# Nanobody substitutions against a plasmid replication protein C domain

The target was the plasmid replication protein C C-terminal domain-containing protein from Paracoccaceae; the chain shown may be one domain of it. The binder was a nanobody of 118 residues. Both chains are numbered sequentially from their first residue, so the nanobody numbers do not follow an antibody scheme.

Target sequence: MFATEPDRQVETKLPLGLVLKATPDLRDYAPDGIRDWHQLVVTAAFVRGMLGISEHAWHEACRIMGDVNAAISVACMLQRADHIAKPGGYLRSLSARAAEGQFTPGPMVMALLRAENDRAA

Starting nanobody sequence: QVQLQESGGGLVQAGGSLRLSCAASGTDVRQYAWGWYRQAPGKEREFVATISRRGKIIYADSVKGRFTISRDNAKNTVYLQMNSLKPEDTAVYYCAVILSDRSLFLYWGQGTQVTVSS

Predicted complex (target, then binder):
């Protein structure tokens, strides 16, 4: 079976729209909006620097969990930035857990969606 | 053409206050996210504060409770109020706007020196 480009989200059940609903703050840093996974990854990489996450920490996260999962993780971290004292260290800890098969960003996304629904109630 | 003019830097004693201003022209401050960054000699430029298009504010942990970012849409200006200054706050402070021209980039001001003496 031949595919011209493998799906970048090899093992994500999360559609882009759901991730963006959970992480509305990310879109405020994208003047042209976010319409695909590439735009989400580019915006998160940009925001990563704004959060003080080093290029090394970012590239290591991408190597271990893939660009999309690293970007979703940063988007979730941006949404909770007031609660994260050291974003670089936080991302490094997520990467270490991902390397052991103990982390994917899905649960973080779902927790943010629940928090948004509770505020609307 | 976007132009950023920073002002308000200077020499101040520890415990003092300064207010930095970043006057923008050639763009509307409401359309974009804005930030303040700083760079001490021999160190990498670091994030200080940001205000999103809709006004959500994020601070670096090292400045929370001491610094306040704000914007005045009528004057098209972004501010950084810096209170309880410490010698560790000594740096060149830059305002920046997140723009897009086919891709995202930071457009930087010239910077203003803040020096906090003990």
């Amino acid at each position: 079976m031949f595919a011209t480009e493998p799906d970048r989200q090899v093992e994500t059940k999360l559609p882009l729209g759901l991730v963006l609903k959970a992480t509305p703050d990310l879109r405020d840093y994208a003047p042209d909006g976010i319409r695909d996974w590439h735009q989400l990854v580019v915006t998160a990489a940009f925001v990563r620097g704004m959060l003080g996450i080093s290029e090394h920490a970012w590239h290591e996260a991408c190597r271990i969990m893939g660009d999309v999962n690293a970007a979703i993780s940063v988007a979730c971290m941006l949404q909770r930035a007031d609660h994260i004292a050291k974003p670089g260290g936080y991302l490094r800890s997520l990467s270490a857990r991902a390397a052991e098969g103990q982390f994917t960003p899905g649960p973080m996304v779902m927790a943010l969606l629940r928090a948004e629904n509770d505020r609307a109630a | 053409q976007v132009q950023l003019q920073e002002s308000g830097g200077g020499l101040v004693q520890a415990g003092g206050s300064l207010r930095l201003s970043c006057a923008a022209s050639g763009t509307d401050v409401r359309q974009y996210a804005w930030g303040w960054y700083r760079q001490a000699p021999g160190k990498e430029r670091e994030f200080v504060a940001t205000i999103s298009r809709r006004g959500k504010i994020i601070y670096a942990d090292s400045v929370k409770g001491r610094f306040t970012i704000s914007r005045d849409n009528a004057k098209n200006t972004v501010y950084l109020q810096m209170n309880s200054l410490k010698p560790e706050d000594t740096a060149v402070y830059y305002c920046a706007v997140i723009l897009s021209d086919r891709s995202l980039f930071l457009y930087w001001g010239q910077g203003t020196q803040v020096t906090v003496s003990s």

Structures and binding outcomes alike were computed, not measured, and either could be mistaken.

## The site and the starting interface

The nanobody sat across several target helices and the loop around target Pro31. The site had an acidic side, with target Asp25, Asp28, Asp32 and Asp36, and a greasy side, with target Val42, Phe46, Met50 and Leu51.

In the starting model, CDR2 faced the acids. Binder Lys56 paired with target Asp25, Arg54 paired with target Asp28, and Ser52 hydrogen-bonded to target Asp28. Binder Thr50 and the framework residues Tyr37 and Phe47 rested on target Met50. From CDR3, binder Ile98, Leu104 and Leu106 lay against target Phe46, while Ser100 hydrogen-bonded to target Asp32. In CDR1, binder Tyr32 lay against target Pro31 and Ala33 against target Tyr29.

Each candidate below was built on the parent sequence, meaning the best design up to that point.

## T50M with K56D

This candidate carried two CDR2 substitutions, T50M and K56D. They were predicted to leave the binder's hold on the target much looser than the parent's, so the parent sequence was kept.

In the parent, Thr50 touched target Met50. Lys56 formed a salt bridge with target Asp25, and its side chain hydrogen-bonded to the backbone of target Gln79. The model found no dependable placement for the variant, so its new contacts cannot be read. A likely factor is charge: Asp56 would put an acid where a base had faced target Asp25. The two effects were not separated.

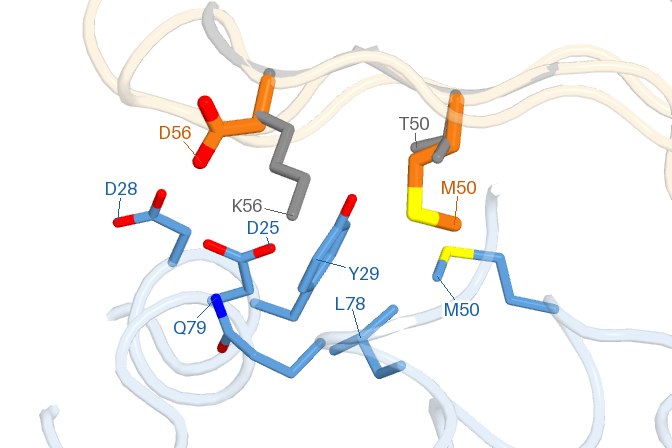
T50M and K56D laid onto the parent's pose, with the old side chains in gray, the new ones in orange and target Asp25, Asp28, Tyr29, Met50, Leu78 and Gln79 in blue. In every panel, a dashed line is a polar contact in that particular model; a bond that most other predictions lack is treated as absent in the text.

## S52D with I58L

The next candidate combined S52D and I58L, both in CDR2. Carrying them, the binder was predicted to form a far weaker interaction with the target than the parent did. The parent sequence stayed in place.

Ser52 had hydrogen-bonded to target Asp28 and lain against target Tyr29, while Ile58 had touched target Ala81. Again the variant had no reliable modelled position. Asp52 would probably have met target Asp28 as a like charge, whereas I58L was a modest change between two greasy side chains. Even so, the pair was tested only together.

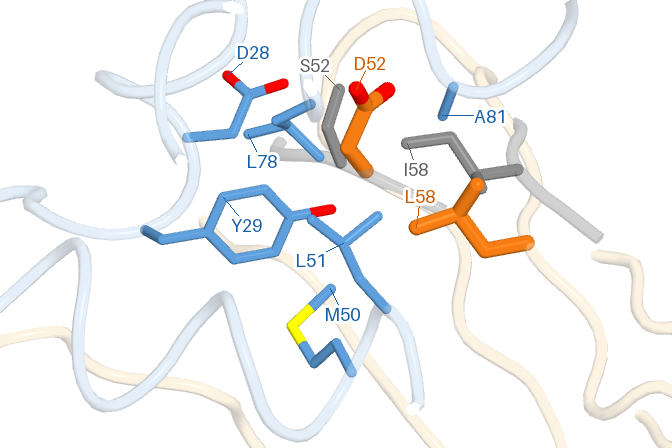
S52D and I58L, shown with target Asp28, Tyr29, Met50, Leu51, Leu78 and Ala81.

## Y32R with I58F

Here Y32R in CDR1 was joined by I58F in CDR2. Predicted binding to the target stayed about level, and the parent sequence was not replaced.

Tyr32 had lain against target Pro31; Arg32 scarcely reached it. Phe58 spread over target Met50, Leu51, Leu78 and Ala81, where Ile58 had touched only Ala81. The binder also shifted on the target, and Arg53 exchanged a hydrogen bond to the backbone of target Arg27 for a salt bridge with target Asp28. The larger greasy contact of Phe58 may have offset the loss at position 32.

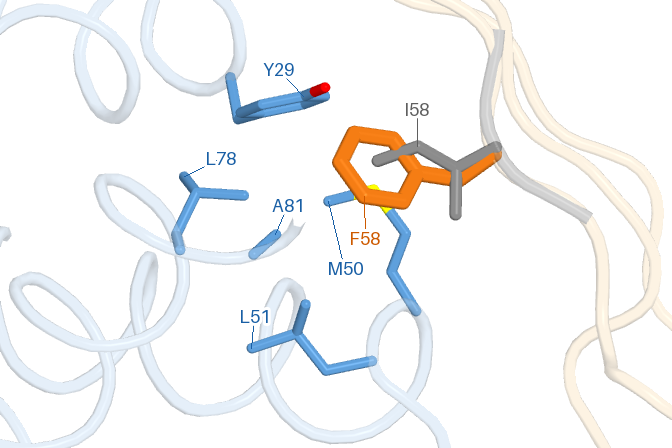
I58F, with the old binder laid onto the new pose beside target Tyr29, Met50, Leu51, Leu78 and Ala81.

## Y32F with L106Y

This candidate paired Y32F in CDR1 with L106Y in CDR3. The computed verdict was greatly reduced binding, and the parent sequence was retained.

Tyr32 had rested on target Pro31 and Leu106 on target Phe46. No trustworthy arrangement emerged for the variant. Y32F removed only a hydroxyl, while L106Y put a larger, more polar side chain against a greasy surface. The latter may have fitted poorly, but the pairing does not show which substitution did the harm.

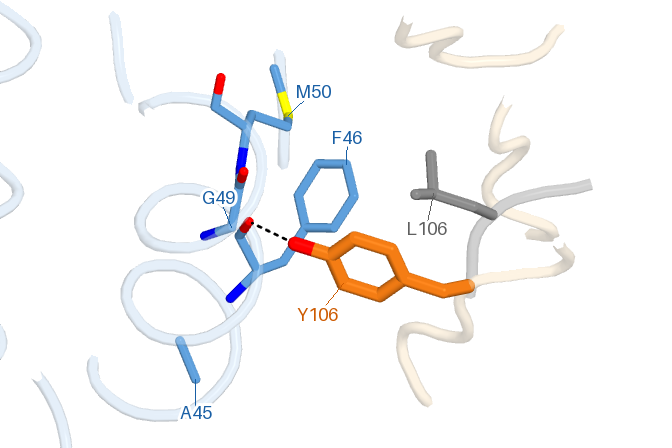
L106Y, shown with target Ala45, Phe46, Gly49 and Met50.

## T50Y

T50Y was a single CDR2 substitution. It was predicted to leave the binder holding the target much more loosely than the parent, which therefore remained the reference.

Thr50 was a small residue resting on target Met50. With Tyr50 the model could not place the binder confidently, so no replacement contact can be described. The simplest inference is size: a bulky aromatic ring may not have fitted where threonine did. T50M had also enlarged this side chain, though alongside K56D.

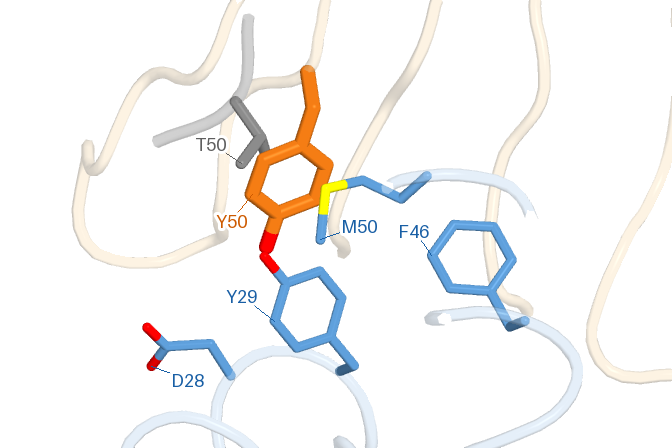
T50Y, shown with target Asp28, Tyr29, Phe46 and Met50.

## F105M

F105M changed one CDR3 residue. With it, the binder was expected to interact with the target far more weakly than the parent did, and the parent sequence was unchanged.

Phe105 had only grazed target Phe46, so little direct contact was at stake. The variant lacked a confident placement, and the contacts do not explain so large a loss.

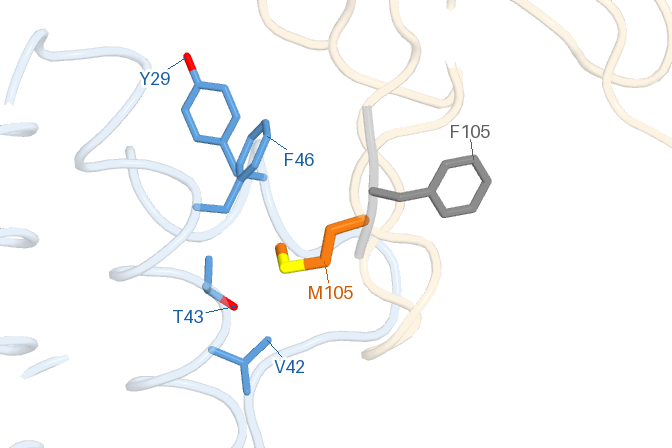
F105M, shown with target Tyr29, Val42, Thr43 and Phe46.

## K56R with S100V

K56R in CDR2 was combined with S100V in CDR3. Predicted binding to the target rose, and this candidate became the parent sequence.

Arg56 kept the salt bridge with target Asp25, added one with target Asp82, and hydrogen-bonded through its side chain to the backbones of target Leu78 and Gln79. Ser100 had touched target Pro31 and hydrogen-bonded to target Asp32. Val100 instead lay against target Tyr29, Val42, Thr43 and Phe46, with a backbone-to-backbone hydrogen bond to Tyr29. The binder shifted as well, and Arg53 gained a salt bridge with target Asp28. A greasy side chain plausibly suited the surface around target Val42 and Phe46, but the gain belongs to the pair.

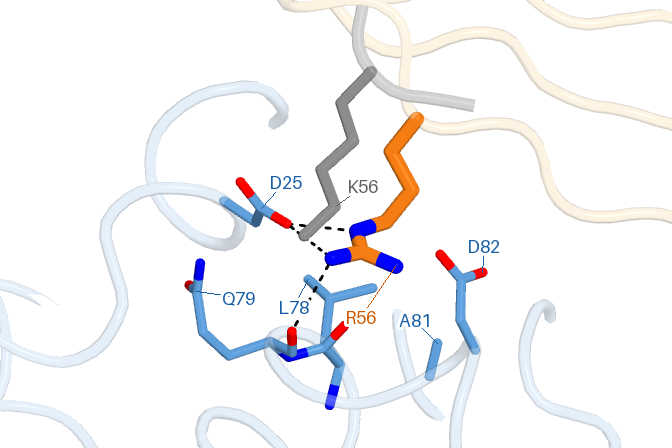
K56R, shown with target Asp25, Leu78, Gln79, Ala81 and Asp82.

## L104P

L104P was made alone in CDR3. The verdict was improved binding, again as a prediction, and the substitution was carried forward.

By this stage Leu104 only brushed target Phe46, and Pro104 made no steady contact with the target. The benefit therefore cannot be read from the contacts. Proline restricts the backbone, so a steadier loop is possible, but that remains a guess.

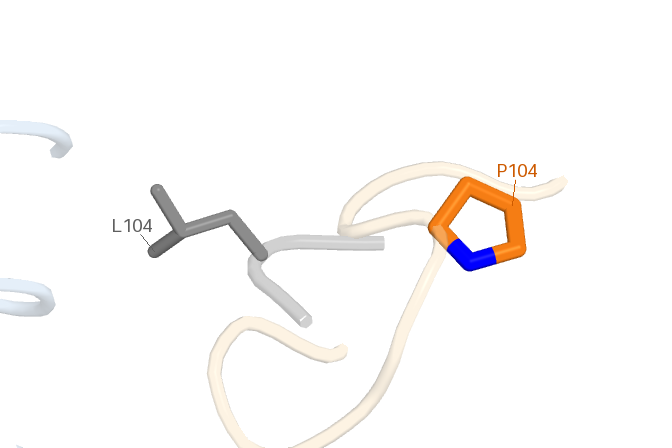
L104P, with the old binder laid onto the new pose and no target residue close enough to be drawn.

## R56K with R102Y

This candidate returned position 56 to lysine with R56K and changed CDR3 with R102Y. Together they were predicted to leave the hold on the target tighter than the parent's, and both were carried forward.

Lys56 kept the salt bridge with target Asp25 but gave up the one with target Asp82. Its side chain hydrogen-bonded to the backbone of target Leu78. Arg102 had paired with target Asp32; Tyr102 hydrogen-bonded to that residue and lay against it. Binder Phe105 also came to rest on target Phe46. Tyrosine may have helped by combining a polar group with an aromatic surface, though its share of the gain was not isolated.

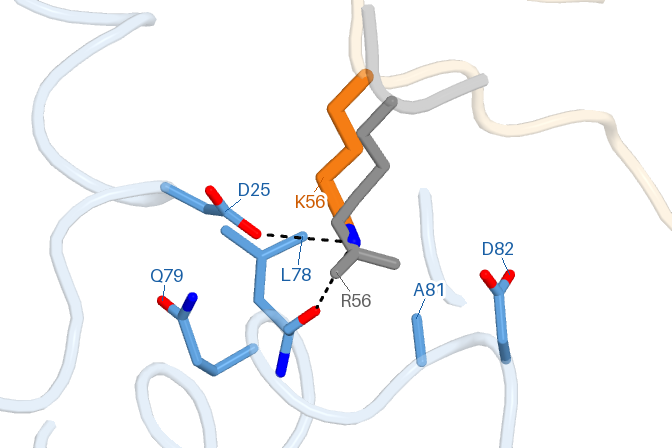
R56K, shown with target Asp25, Leu78, Gln79, Ala81 and Asp82.

## R54F

R54F was a single substitution in CDR2. Carrying it, the binder was predicted to interact with the target far more weakly than the parent did, so the parent sequence stood.

Arg54 had formed a salt bridge with target Asp28, and its side chain had hydrogen-bonded to the backbone of target Pro24. The model gave Phe54 no dependable position. Phenylalanine has no charge to offer an acid, which probably accounts for much of the loss.

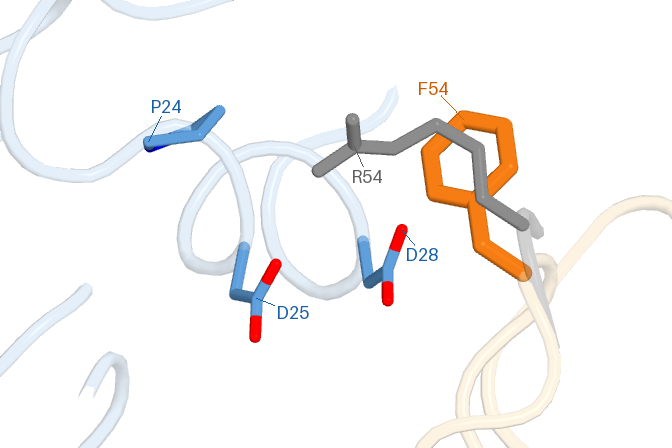
R54F, shown with target Pro24, Asp25 and Asp28.

## R54Y with D101Y

R54Y in CDR2 was tried together with D101Y in CDR3. Predicted binding to the target dropped sharply, and neither substitution was kept.

Tyr54 still lay against target Asp28 but lost the salt bridge and the hydrogen bond to target Pro24. Asp101 had touched target Ala30, Pro31 and Asp32 and hydrogen-bonded to the backbone of Asp32, although its own charge sat close to that acid. Tyr101 moved to target Gln39 and Val42. The lost positive charge at position 54 is a reasonable explanation, but D101Y may have contributed.

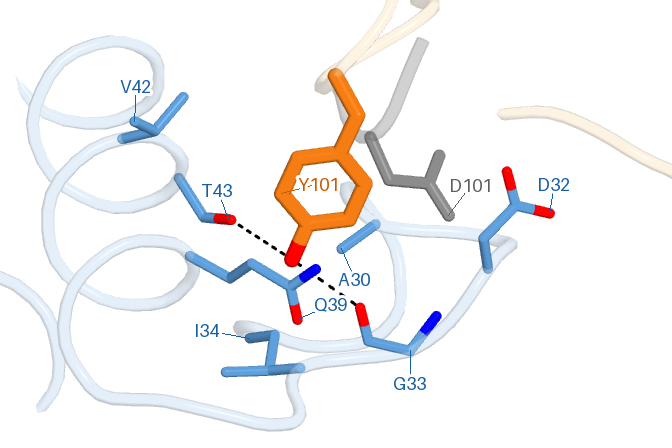
D101Y, shown with target Ala30, Asp32, Gly33, Ile34, Gln39, Val42 and Thr43.

## I98P with D101Y

Two CDR3 substitutions, I98P and D101Y, were combined here. The predicted verdict was greatly reduced binding, and the parent sequence was kept.

Ile98 had lain against target Tyr29 and Phe46; Pro98 touched Tyr29 and Met50 instead. Tyr101 reached target Val42 but lost the contacts Asp101 had made around target Pro31. Elsewhere, binder Tyr32, Thr50 and Arg54 lost packing against target Pro31, Met50 and Asp28 respectively. Losing the greasy contact with target Phe46 may have mattered, but the separate effects remain unknown.

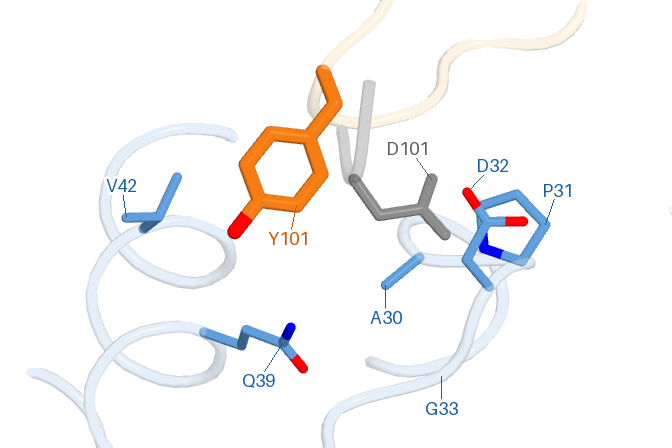
D101Y, in the candidate that also carried I98P, shown with target Ala30, Pro31, Asp32, Gly33, Gln39 and Val42.

## I58Y with L106I

I58Y in CDR2 was paired with L106I in CDR3. The model expected them to leave the binder's hold on the target much looser than before, so the parent sequence remained.

Tyr58 gained packing on target Met50, Leu78 and Ala81, and Ile106 still lay against target Phe46. However, binder Lys56 lost its packing on target Asp25 and Leu78 and its hydrogen bond to the Leu78 backbone. The larger Tyr58 may have disturbed its neighbor, so added contact at one position did not ensure a better interface.

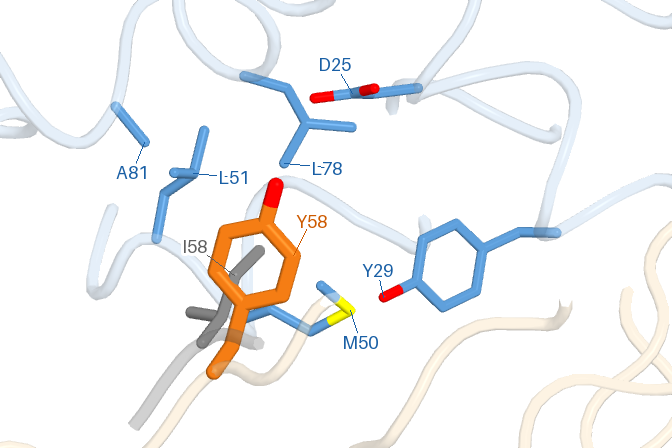
I58Y, shown with target Asp25, Tyr29, Met50, Leu51, Leu78 and Ala81.

## L99R with D101S

This candidate carried L99R and D101S, both in CDR3. With them, the binder was predicted to form a stronger interaction with the target than the parent did, and it became the new parent sequence.

Leu99 had rested on target Pro31. Arg99 kept that contact and added a salt bridge with target Asp32. Ser101 gave up Asp101's contacts around Pro31 and hydrogen-bonded to target Gln39, while Phe105 lost its packing on target Phe46. Replacing an acid near target Asp32 and adding a base there plausibly improved the charge match, but the two substitutions share the credit.

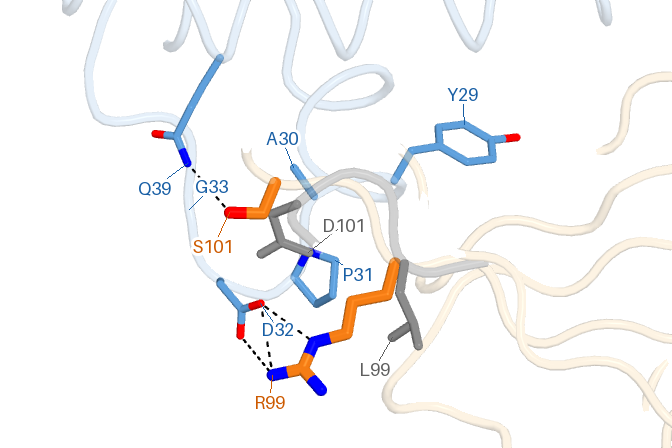
L99R and D101S, shown with target Tyr29, Ala30, Pro31, Asp32, Gly33 and Gln39.

## A33S

A33S changed a single CDR1 residue. Predicted binding stayed about level, and the parent sequence was left as it was.

Ser33 kept the contact with target Tyr29 and added a side-chain hydrogen bond to the backbone of target Asp28. Meanwhile, Arg54 lost a hydrogen bond from its own backbone to Asp28. One polar contact may simply have replaced another.

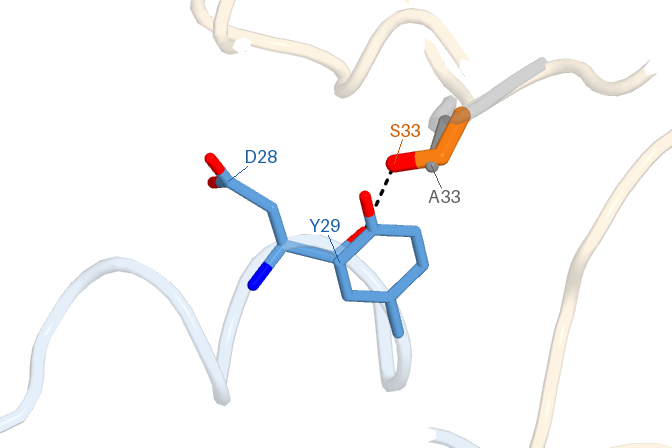
A33S, shown with target Asp28 and Tyr29.

## Y102P with L106F

Y102P and L106F were both placed in CDR3. The verdict was greatly reduced binding by prediction, and the parent sequence was retained.

In this parent, Tyr102 hydrogen-bonded to target Asp36 and lay against Asp36, His38 and Gln39. Pro102 barely met Gln39. Phe106 still rested on target Phe46, and Ser101 gained a hydrogen bond to the backbone of target Gly33. Proline has neither tyrosine's hydroxyl nor its aromatic ring, which fits the lost contacts, but L106F was not tested alone.

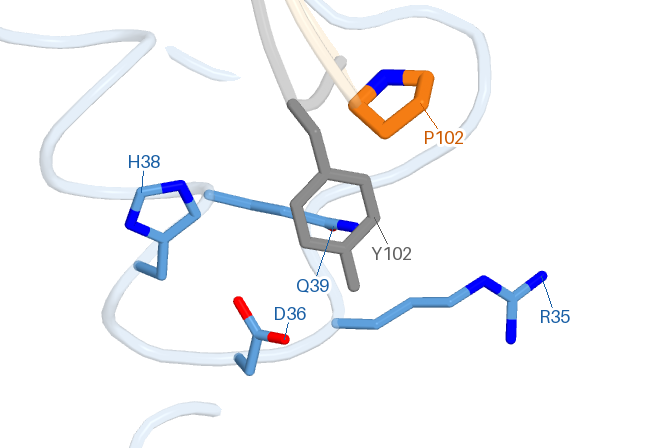
Y102P, shown with target Arg35, Asp36, His38 and Gln39.

## The best design

The best design was the parent sequence that emerged from L99R with D101S. Compared with the start, it carried L99R, S100V, D101S, R102Y and L104P, with Lys56 restored. Its predicted binding was far better than that of the starting design, and its interface was modelled with confidence.

Final nanobody sequence: QVQLQESGGGLVQAGGSLRLSCAASGTDVRQYAWGWYRQAPGKEREFVATISRRGKIIYADSVKGRFTISRDNAKNTVYLQMNSLKPEDTAVYYCAVIRVSYSPFLYWGQGTQVTVSS

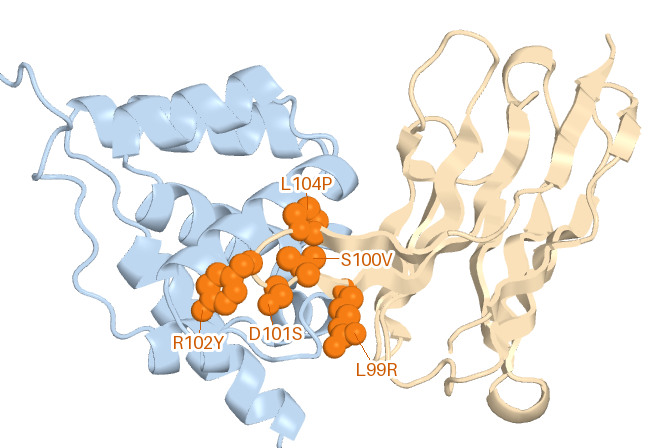
The whole final complex, with the target in pale blue, the binder in pale orange and the side chains that differ from the start as orange spheres.

## What this target wants from a binder

The predictions favor positive charge in CDR2 facing the target's acids. Arg54 is the clearest case, since R54F alone was very costly. At position 56, both lysine and arginine appeared in improved designs, while the one acidic replacement came in a failed pair. Ser52 suited target Asp28, and an acid there is best avoided, although S52D was never tested alone.

Position 50 favored a small side chain: T50Y failed alone, and T50M failed in a pair. Position 58 is less clear. Phenylalanine was tolerated alongside Y32R, whereas leucine and tyrosine appeared only in losing pairs.

In CDR3, the predictions favor greasy side chains at positions 98, 100 and 106, against the surface around target Phe46. Leu106 is the safest choice there, though each of its replacements was tested with another substitution. Arg99 suited target Asp32, Ser101 reached target Gln39, and Tyr102 served the area around target Asp36 and His38. Tyrosine at 101 and proline at 98 or 102 are poor bets, with the caution that all were tested in pairs. Pro104 helped and Met105 hurt, each on its own, for reasons the contacts do not reveal.